The target was a response regulator from Fulvivirga, possibly a single domain of the full protein. The site lay in its C-terminal half, across several helices, a strand and the adjoining loops. The binder was a nanobody of 124 residues, numbered here sequentially rather than by an antibody scheme.

Target sequence: MKPIILVIEDDEPLGWLIEKVLNNDFNVTIKREGVTAMEWLLEGNIPELILCDFVLPKISGLDFLQNLTKSGVFKEIPVIMYTSHVDEQLKQNCFEAGALEVIEKPFDPPKLIKTINEIIKAENNVKY

Starting nanobody: QVQLQESGGGLVQAGESLRLSCAASGGTSSIRTMGWFRQAPGKEREFVASIELILGRTYAMDFVKGRFTISRDNSKNTLYLQMNSLKPEDTAVYYCAASRTHGVGTSEELYDYWGQGTQVTVSS

Predicted starting complex, target first:
């Protein structure tokens, strides 16, 4: 019963790397665009966490997050945004849009796994 | 149904402190962010401070930074606003609010549940 993680990443090699890093601990689903990620959610698939690249084709990761937060059904799903350059204004914009955390690329695989596990554990405690 | 009840308001002199409390009850397991808003007479309601409940991230507006501290108890049922060095300009009805959304929501539209408010009056 590995937790389901949705990863939104348009760069196929990086998506593959993220999947390899996470697969021992999680069931990873990768989508390359915000629209296809939203379609996957609308099919009744509810991940325990979303890992979302800030830069995506068509709509940005921040746009995706804002759409998710406006939804009645998906707004509770924790989102980690990740990006190549993190500054305080970008972090604040993400947090105001509903991101739980913002991380900088390149990420440290053990630290990413630990952060995801910490969030999932905390979410389970809040739910009951 | 989530219910929020504020307490701790009252009349104080400028420079004094107050601690507001907000008790949350009902289906609180869906709550991810809690915050305080205030509305002075004749003004629009404005964001004061919030706390995100999963990781404990807090945020407060600059006009209260250093004077007001948002916190919660270990049971995670009660939200506090410690208000120090109060000024007449802090006079307002203070509202507790809760959201099912993560993050640091500064906009009223992100908050799903609201308390009735508690009056804080600061005389000079």

All structures and binding outcomes described here were computed predictions, and none was measured. Each trial was compared with the parent, the best design up to that point. Mutated residues always belong to the nanobody.

Trial 1 combined Y59I in CDR2 with L110A in CDR3. Y59 had rested against target Q92, while L110 only brushed target T69 and E96. Predicted binding was reduced. I59 hardly reached Q92, A110 had no lasting contact, and nanobody V104 no longer lay against target F95. The smaller side chains probably left this edge of the site less well covered.

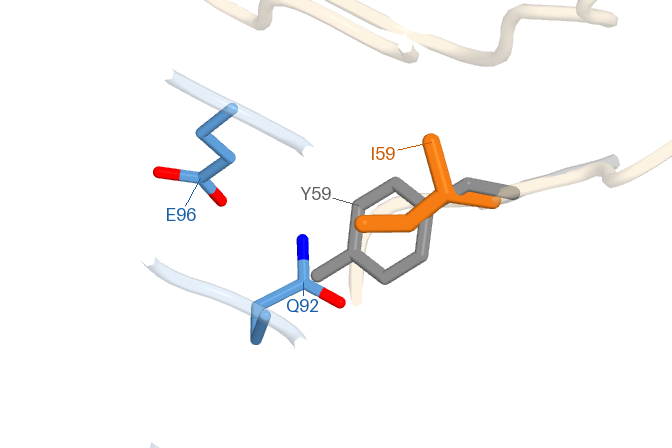
Y59I is shown near target Q92 and E96, with the old side chain gray, the new one orange and target residues blue. These views use one predicted model apiece and draw its polar contacts as dashes; the discussion ignores those that don't recur across predictions.

Trial 2 introduced S30R in CDR1, L55D in CDR2 and T101I in CDR3. On the target, S30 had grazed E76, L55 had contacted L100, and T101 had met T69. The modelled interface deteriorated sharply, and the nanobody could not be placed reliably. Putting a carboxylate against a leucine was a plausible cause, although the three effects could not be separated.

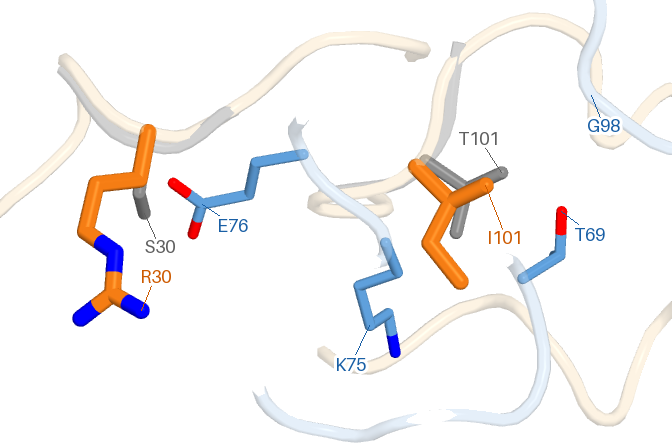
S30R and T101I are superimposed on the parent's pose, beside target T69, K75, E76 and G98.

In trial 3, L55G was joined by R100D and V104I in CDR3. L55 had covered target L100, and V104 had held target F95 through packing and a backbone hydrogen bond. R100 had lain along target K75 and E76 and hydrogen-bonded to the backbone of G72. Predicted binding fell steeply. I104 kept the valine's contacts, but G55 scarcely touched L100, and D100 lost the G72 bond and brought negative charge close to E76. Lost hydrophobic cover and charge repulsion may both have contributed.

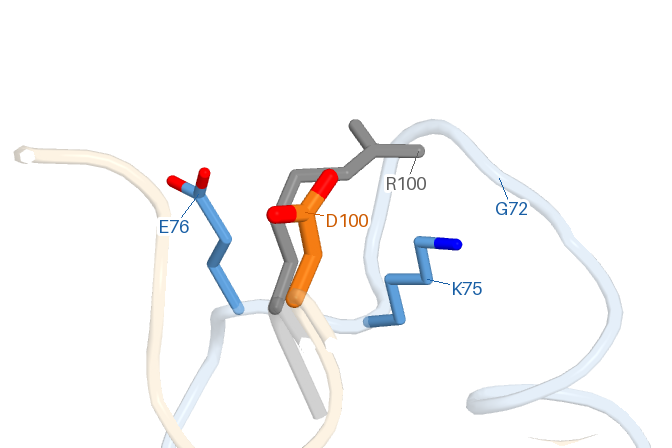
R100D is shown with target G72, K75 and E76.

Trial 4 comprised R32I in CDR1, I54Y in CDR2 and L110I. R32 had formed a salt bridge with target E123, and I54 had nestled among target L100, I119, A122, E123 and V126; L110 was peripheral. The set was expected to reduce affinity greatly, and no dependable pose emerged. Tyrosine may have been too large for the isoleucine's hollow, while I32 could not pair with an acid.

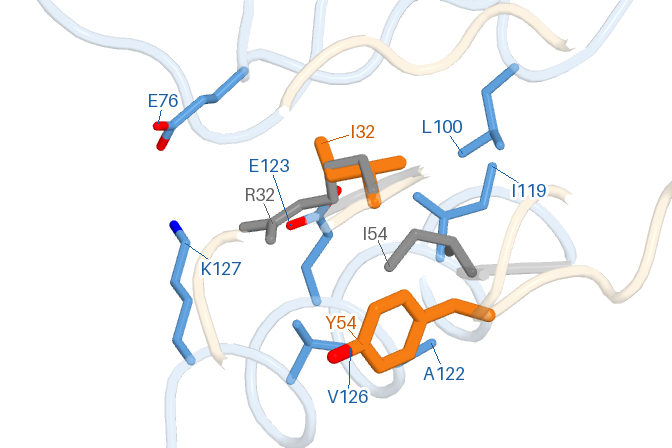
I54Y and R32I are overlaid on the parent's pose, among target E76, L100, I119, A122, E123, V126 and K127.

Trial 5 paired S30D with G103T in CDR3. S30 had skimmed target E76, and G103 had passed lightly over target F95, G98 and A99. The modelled interface deteriorated. T103 gained a hydrogen bond to the backbone of target E96, but nanobody T106 lost its packing there, and D30 sat near the like-charged E76. Repulsion or a displaced CDR3 may have outweighed the new bond.

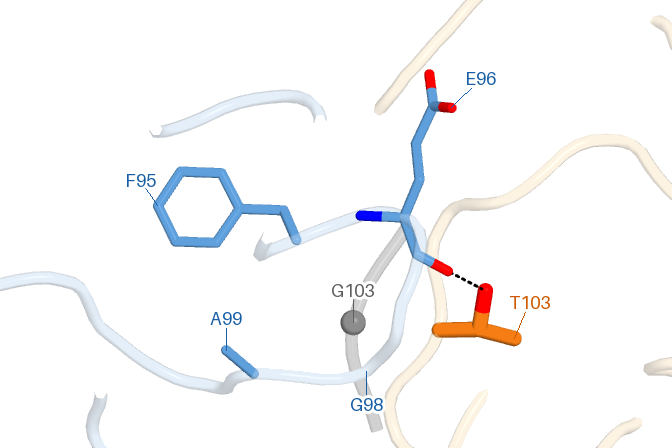
G103T is shown with target F95, E96, G98 and A99.

Trial 6 made the mutations S30R, I31L and R57Y. In CDR1, S30 and I31 had been in marginal contact with target E76 and V126, respectively. R57, in CDR2, had lain on target F95 and formed a salt bridge with E101. Predicted binding was much reduced. Both R30 and nanobody R100 now paired with E76, and L31 remained marginal. Y57 kept the F95 contact but not the salt bridge, suggesting that new ion pairs elsewhere could not replace the one with E101.

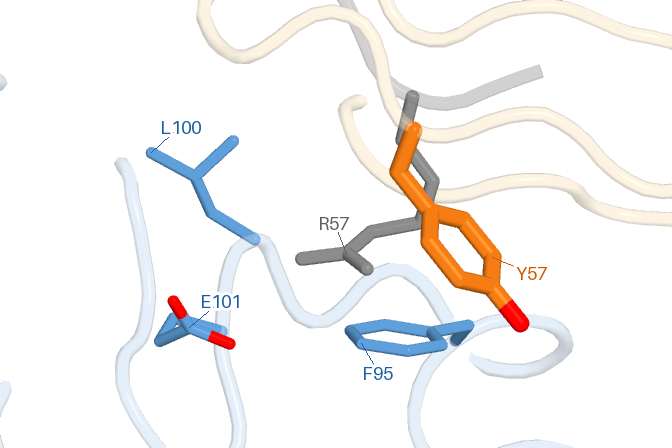
R57Y is shown beside target F95, L100 and E101.

Trial 7 coupled I54V, in the hollow beside target L100, with T101D, where the threonine had touched target T69. The pair was expected to reduce affinity. D101 added a salt bridge to target K75, but V54 fell short of target I119 and V126, and the nanobody lost packing at Q92 and E96. The shorter side chain probably filled the hollow less well.

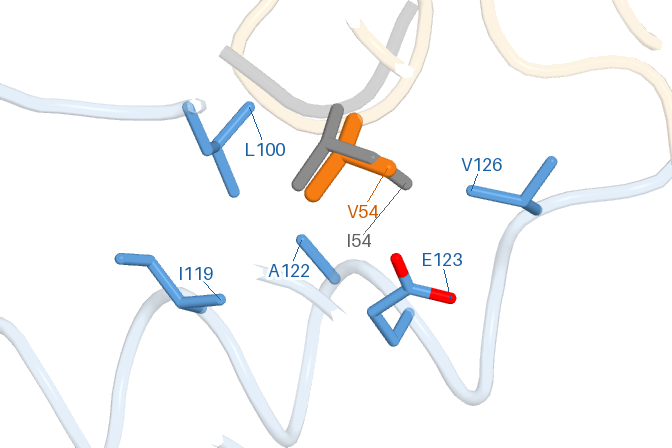
I54V is shown among target L100, I119, A122, E123 and V126.

Trial 8 brought together S29G in CDR1 and H102N in CDR3. S29 had leaned on target K127, while H102 had contacted target E76, P78 and L100 and hydrogen-bonded to E123. Predicted binding was essentially unchanged. G29 made only glancing contacts. N102 stayed against L100 and bonded to the backbone of E76 instead of to E123, so one polar partner may have stood in for another.

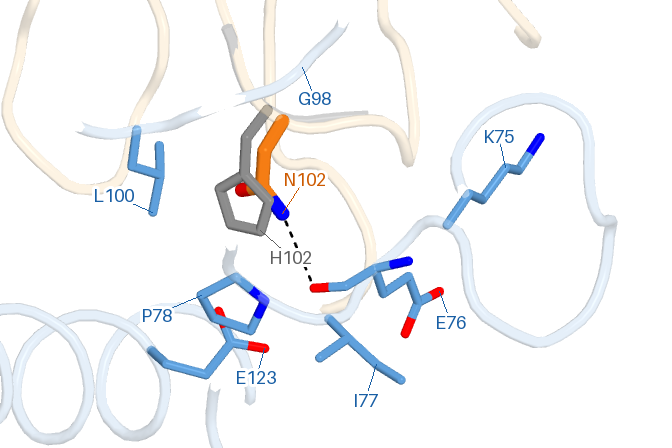
H102N is shown with target K75, E76, I77, P78, G98, L100 and E123.

Trial 9 altered CDR3 with R100E, H102Y and V104A. R100 had adjoined target G72, K75 and E76, H102 had spanned from target E76 to E123, and V104 had rested on target F95. The modelled interface deteriorated. Y102 extended the packing to target I77, and A104 kept the backbone bond to F95. E100 formed a salt bridge with K75 but lost the G72 bond and approached E76. As with aspartate, an acid may have been poorly suited to these adjacent, opposite charges.

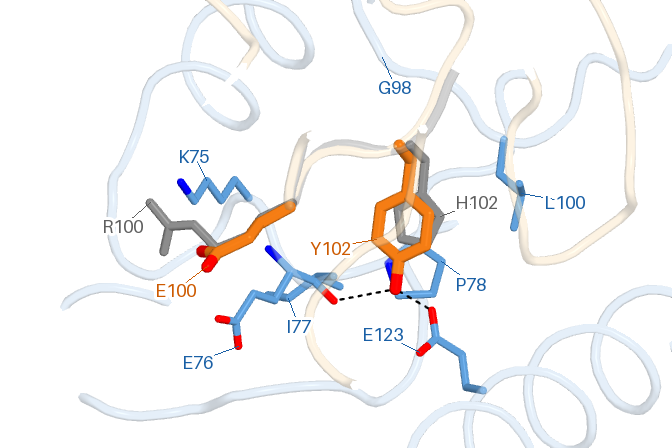
H102Y and R100E are shown near target K75, E76, I77, P78, G98, L100 and E123.

Trial 10 introduced R32N and M34V in CDR1. R32 had paired with target E123 while lying near the positive K127, and M34 had made no consistent target contact. Predicted binding was improved, and the variant became the parent. N32 hydrogen-bonded to K127, and the target's terminal Y128 settled against nanobody V34 and A24, with a hydrogen bond to the backbone of C22. Nanobody H102 lost its bond to E123. The smaller valine may have made room for the tyrosine ring, although relief of repulsion at K127 could also have helped.

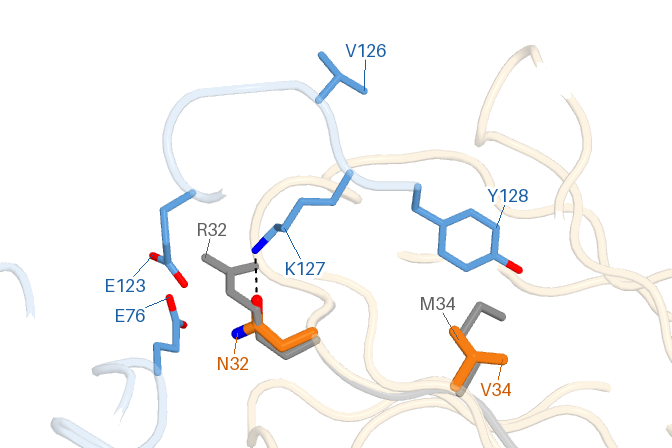
R32N and M34V are shown with target E76, E123, V126, K127 and Y128.

Trial 11 added T28S, H102Y and G103A to this parent. T28, in CDR1, had brushed target Y128, and G103 had skimmed the surface around target F95. H102 had contacted target P78 and L100 and bonded to the E76 backbone. Predicted binding was greatly reduced. Y102 made broader contacts and reached E123, A103 touched the target only lightly, and S28 had no steady partner. Y128 lost its contacts with nanobody C22 and V34, a possible reason for the decline, though not traceable to one mutation.

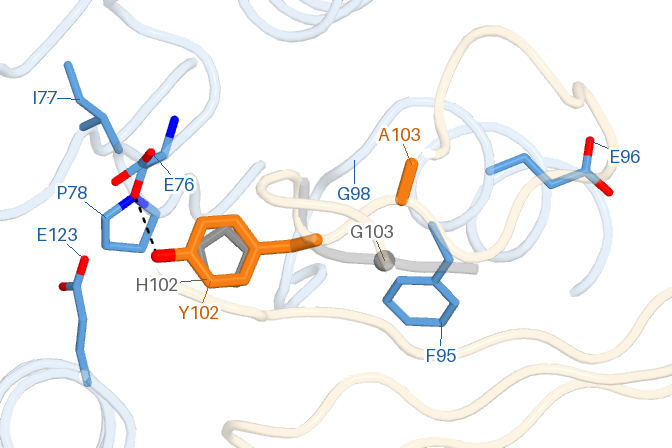
H102Y and G103A are shown with target E76, I77, P78, F95, E96, G98 and E123.

Trial 12 combined R57K with D112Y in CDR3. R57 had engaged target F95, E101 and the backbone of L100, and D112 had formed a salt bridge with target K75. The modelled interface deteriorated markedly. K57 retained only the E101 salt bridge, and Y112 offered K75 a hydrogen bond in place of an ion pair. Either loss could have mattered, since lysine lacks arginine's flat, multiply bonding head and tyrosine lacks aspartate's charge.

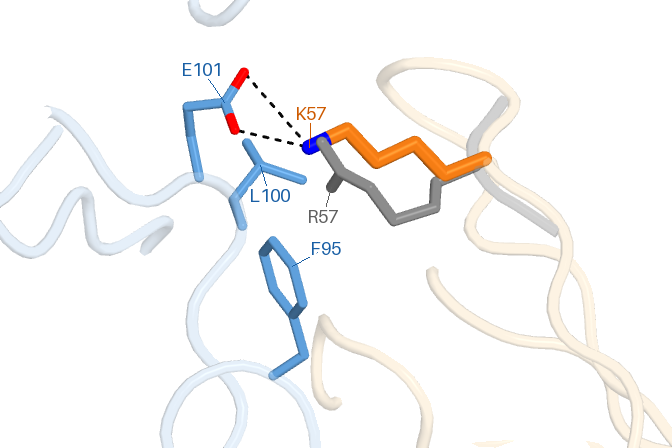
R57K is shown beside target F95, L100 and E101.

Trial 13 consisted of T28S, N32P and R57N. On the target, T28 had grazed Y128, N32 had bonded to K127, and R57 had bridged F95, L100 and E101. A large reduction in affinity was expected. N57 merely brushed L100, and P32 lost the K127 bond. CDR1 formed new backbone bonds with the target's tail, but Y128 left nanobody C22 and V34. The rearranged tail apparently could not make up for these losses.

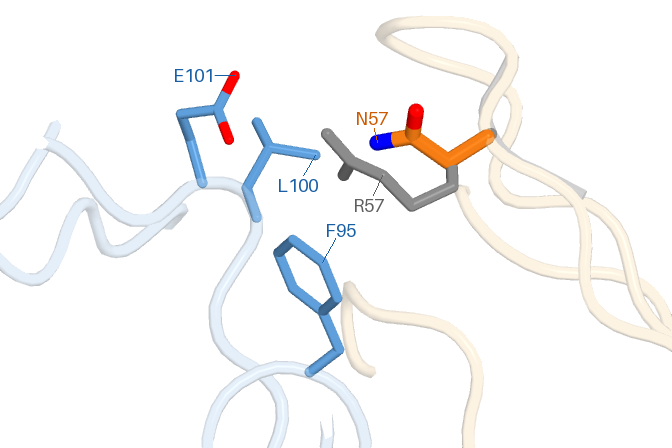
R57N is shown with target F95, L100 and E101.

Trial 14 applied I54V, T101Y and H102L. I54 had occupied the hollow beside target L100, T101 had touched target T69 and K75, and H102 had bonded to the backbone of target E76. Predicted binding dropped severely, leaving no trustworthy pose. Because I54V had earlier been compatible with a defined complex, suspicion fell more on the bulk of Y101 or the inability of the L102 side chain to form hydrogen bonds.

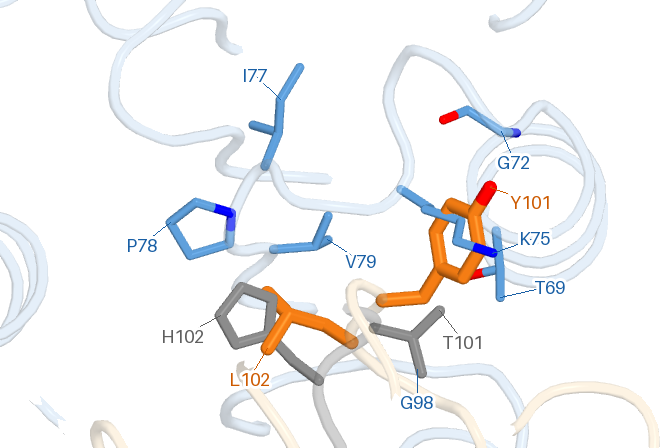
H102L and T101Y are placed on the parent's pose, near target T69, G72, K75, I77, P78, V79 and G98.

In trial 15, the mutations were R57H, V104K and T106S. R57 had linked target F95, L100 and E101, V104 had been bonded to the F95 backbone, and T106 had lightly touched target E96. Predicted binding was reduced. S106 gained a backbone hydrogen bond to E96, but H57 barely reached E101, and K104 kept its packing on F95 without the backbone bond. The weaker hold around F95 and E101 was the likely cost.

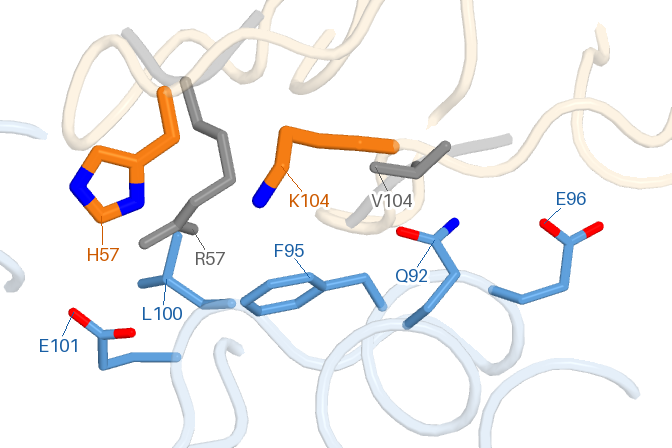
V104K and R57H are shown with target Q92, F95, E96, L100 and E101.

Trial 16 introduced S29G, N32R and L110R. The S29 backbone and N32 had both hydrogen-bonded to target K127, and L110 had only grazed target T69 and E96. The set was expected to enhance affinity, and the variant became the parent. G29 made little contact, but R32 recovered its salt bridge with target E123 and lay against V126. R110 reached T69 and bonded to the E96 backbone, while nanobody H102 regained E123 and framework N74 bonded to the backbone of target Y128. The gain probably came from combining these polar contacts with the bound tail. That Y128 stayed in place without N32 also pointed to V34 as the residue accommodating it.

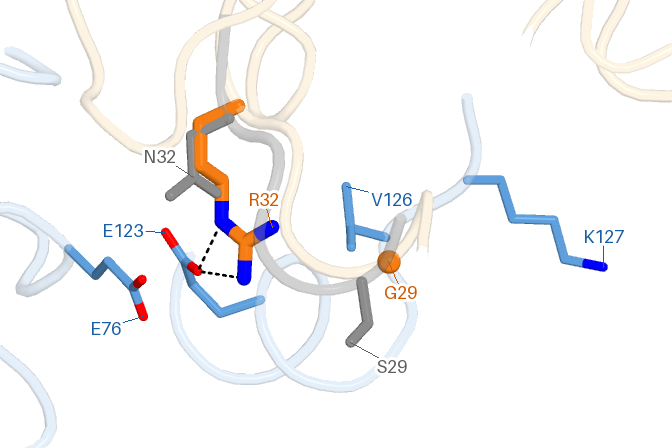
N32R and S29G are shown near target E76, E123, V126 and K127.

Trial 17 paired I54E with G105M in CDR3. I54 had contacted target L100, A122, E123 and V126, whereas G105 had just skirted target E96. The modelled interface deteriorated drastically, and the pose became uncertain. A glutamate in a largely nonpolar hollow next to E123 was probably unfavorable, though methionine may also have distorted CDR3.

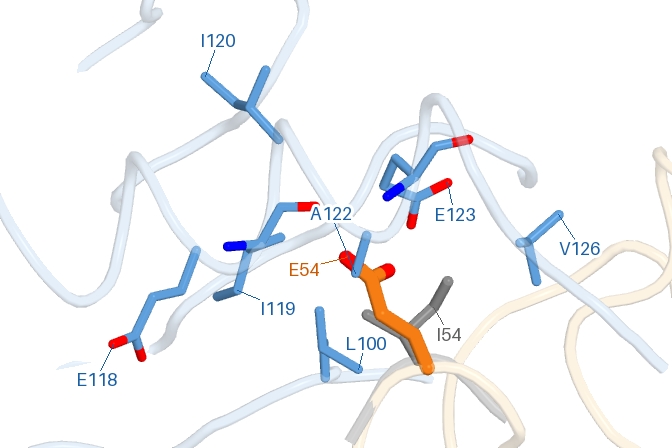
I54E is superimposed on the parent's pose, among target L100, E118, I119, I120, A122, E123 and V126.

Trial 18 combined T28R with L53W in CDR2. T28 had been at the fringe of target Y128, and L53 had pressed against it. Predicted binding was strongly reduced. R28 now touched Y128, but W53 had no stable target contact, and Y128 lost nanobody C22, A24 and I31. The large indole may have crowded the tyrosine out of its seat.

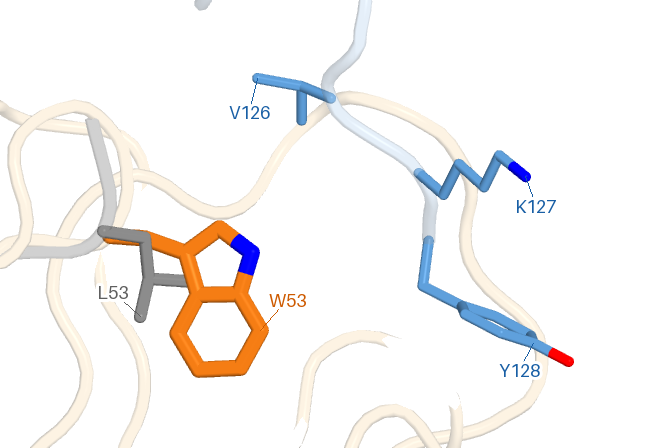
L53W is shown with target V126, K127 and Y128.

The best design overall was that of trial 16, which differed from the start by S29G, M34V and L110R, position 32 having returned to arginine. Its predicted binding was much improved over the starting design, and its interface was modelled with confidence.

Final nanobody: QVQLQESGGGLVQAGESLRLSCAASGGTGSIRTVGWFRQAPGKEREFVASIELILGRTYAMDFVKGRFTISRDNSKNTLYLQMNSLKPEDTAVYYCAASRTHGVGTSEERYDYWGQGTQVTVSS

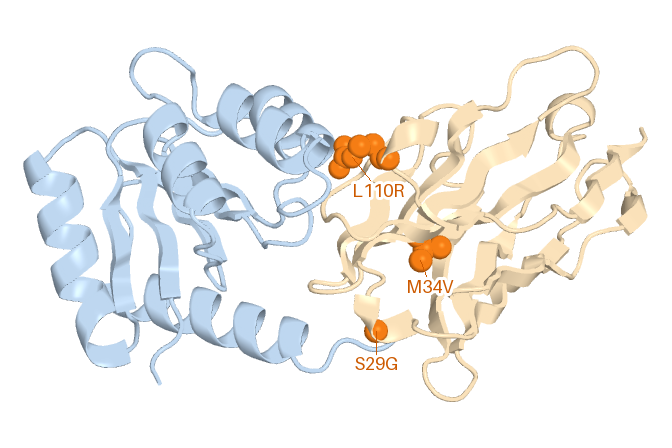
The final complex is shown with the target pale blue, the nanobody pale orange and the side chains that differ from the start as orange spheres.

Since mutations were always made in groups, the preferences at single positions remained inferences. The predictions favored nonpolar cover of target L100 and the adjoining hollow by nanobody I54 and L55, and a seat for target Y128 lined by A24, I31, V34, L53 and L79. That seat deserved caution, as it involved positions normally buried in a nanobody and a tail that may differ in the full protein. Around these patches, the predictions favored arginine at 57 for target F95 and E101, at 32 for E123, at 100 for E76 and at 110 for T69 and the E96 backbone, with aspartate at 112 for K75. In CDR3, they favored threonine at 101, a modest polar side chain such as histidine or asparagine at 102, and valine at 104 with its backbone bonded to F95. They disfavored acids at 30, 54, 55 and 100, large aromatics at 53 and 54, shorter side chains at 54 and 55, and every replacement tried for R57, even when the variant gained contacts elsewhere.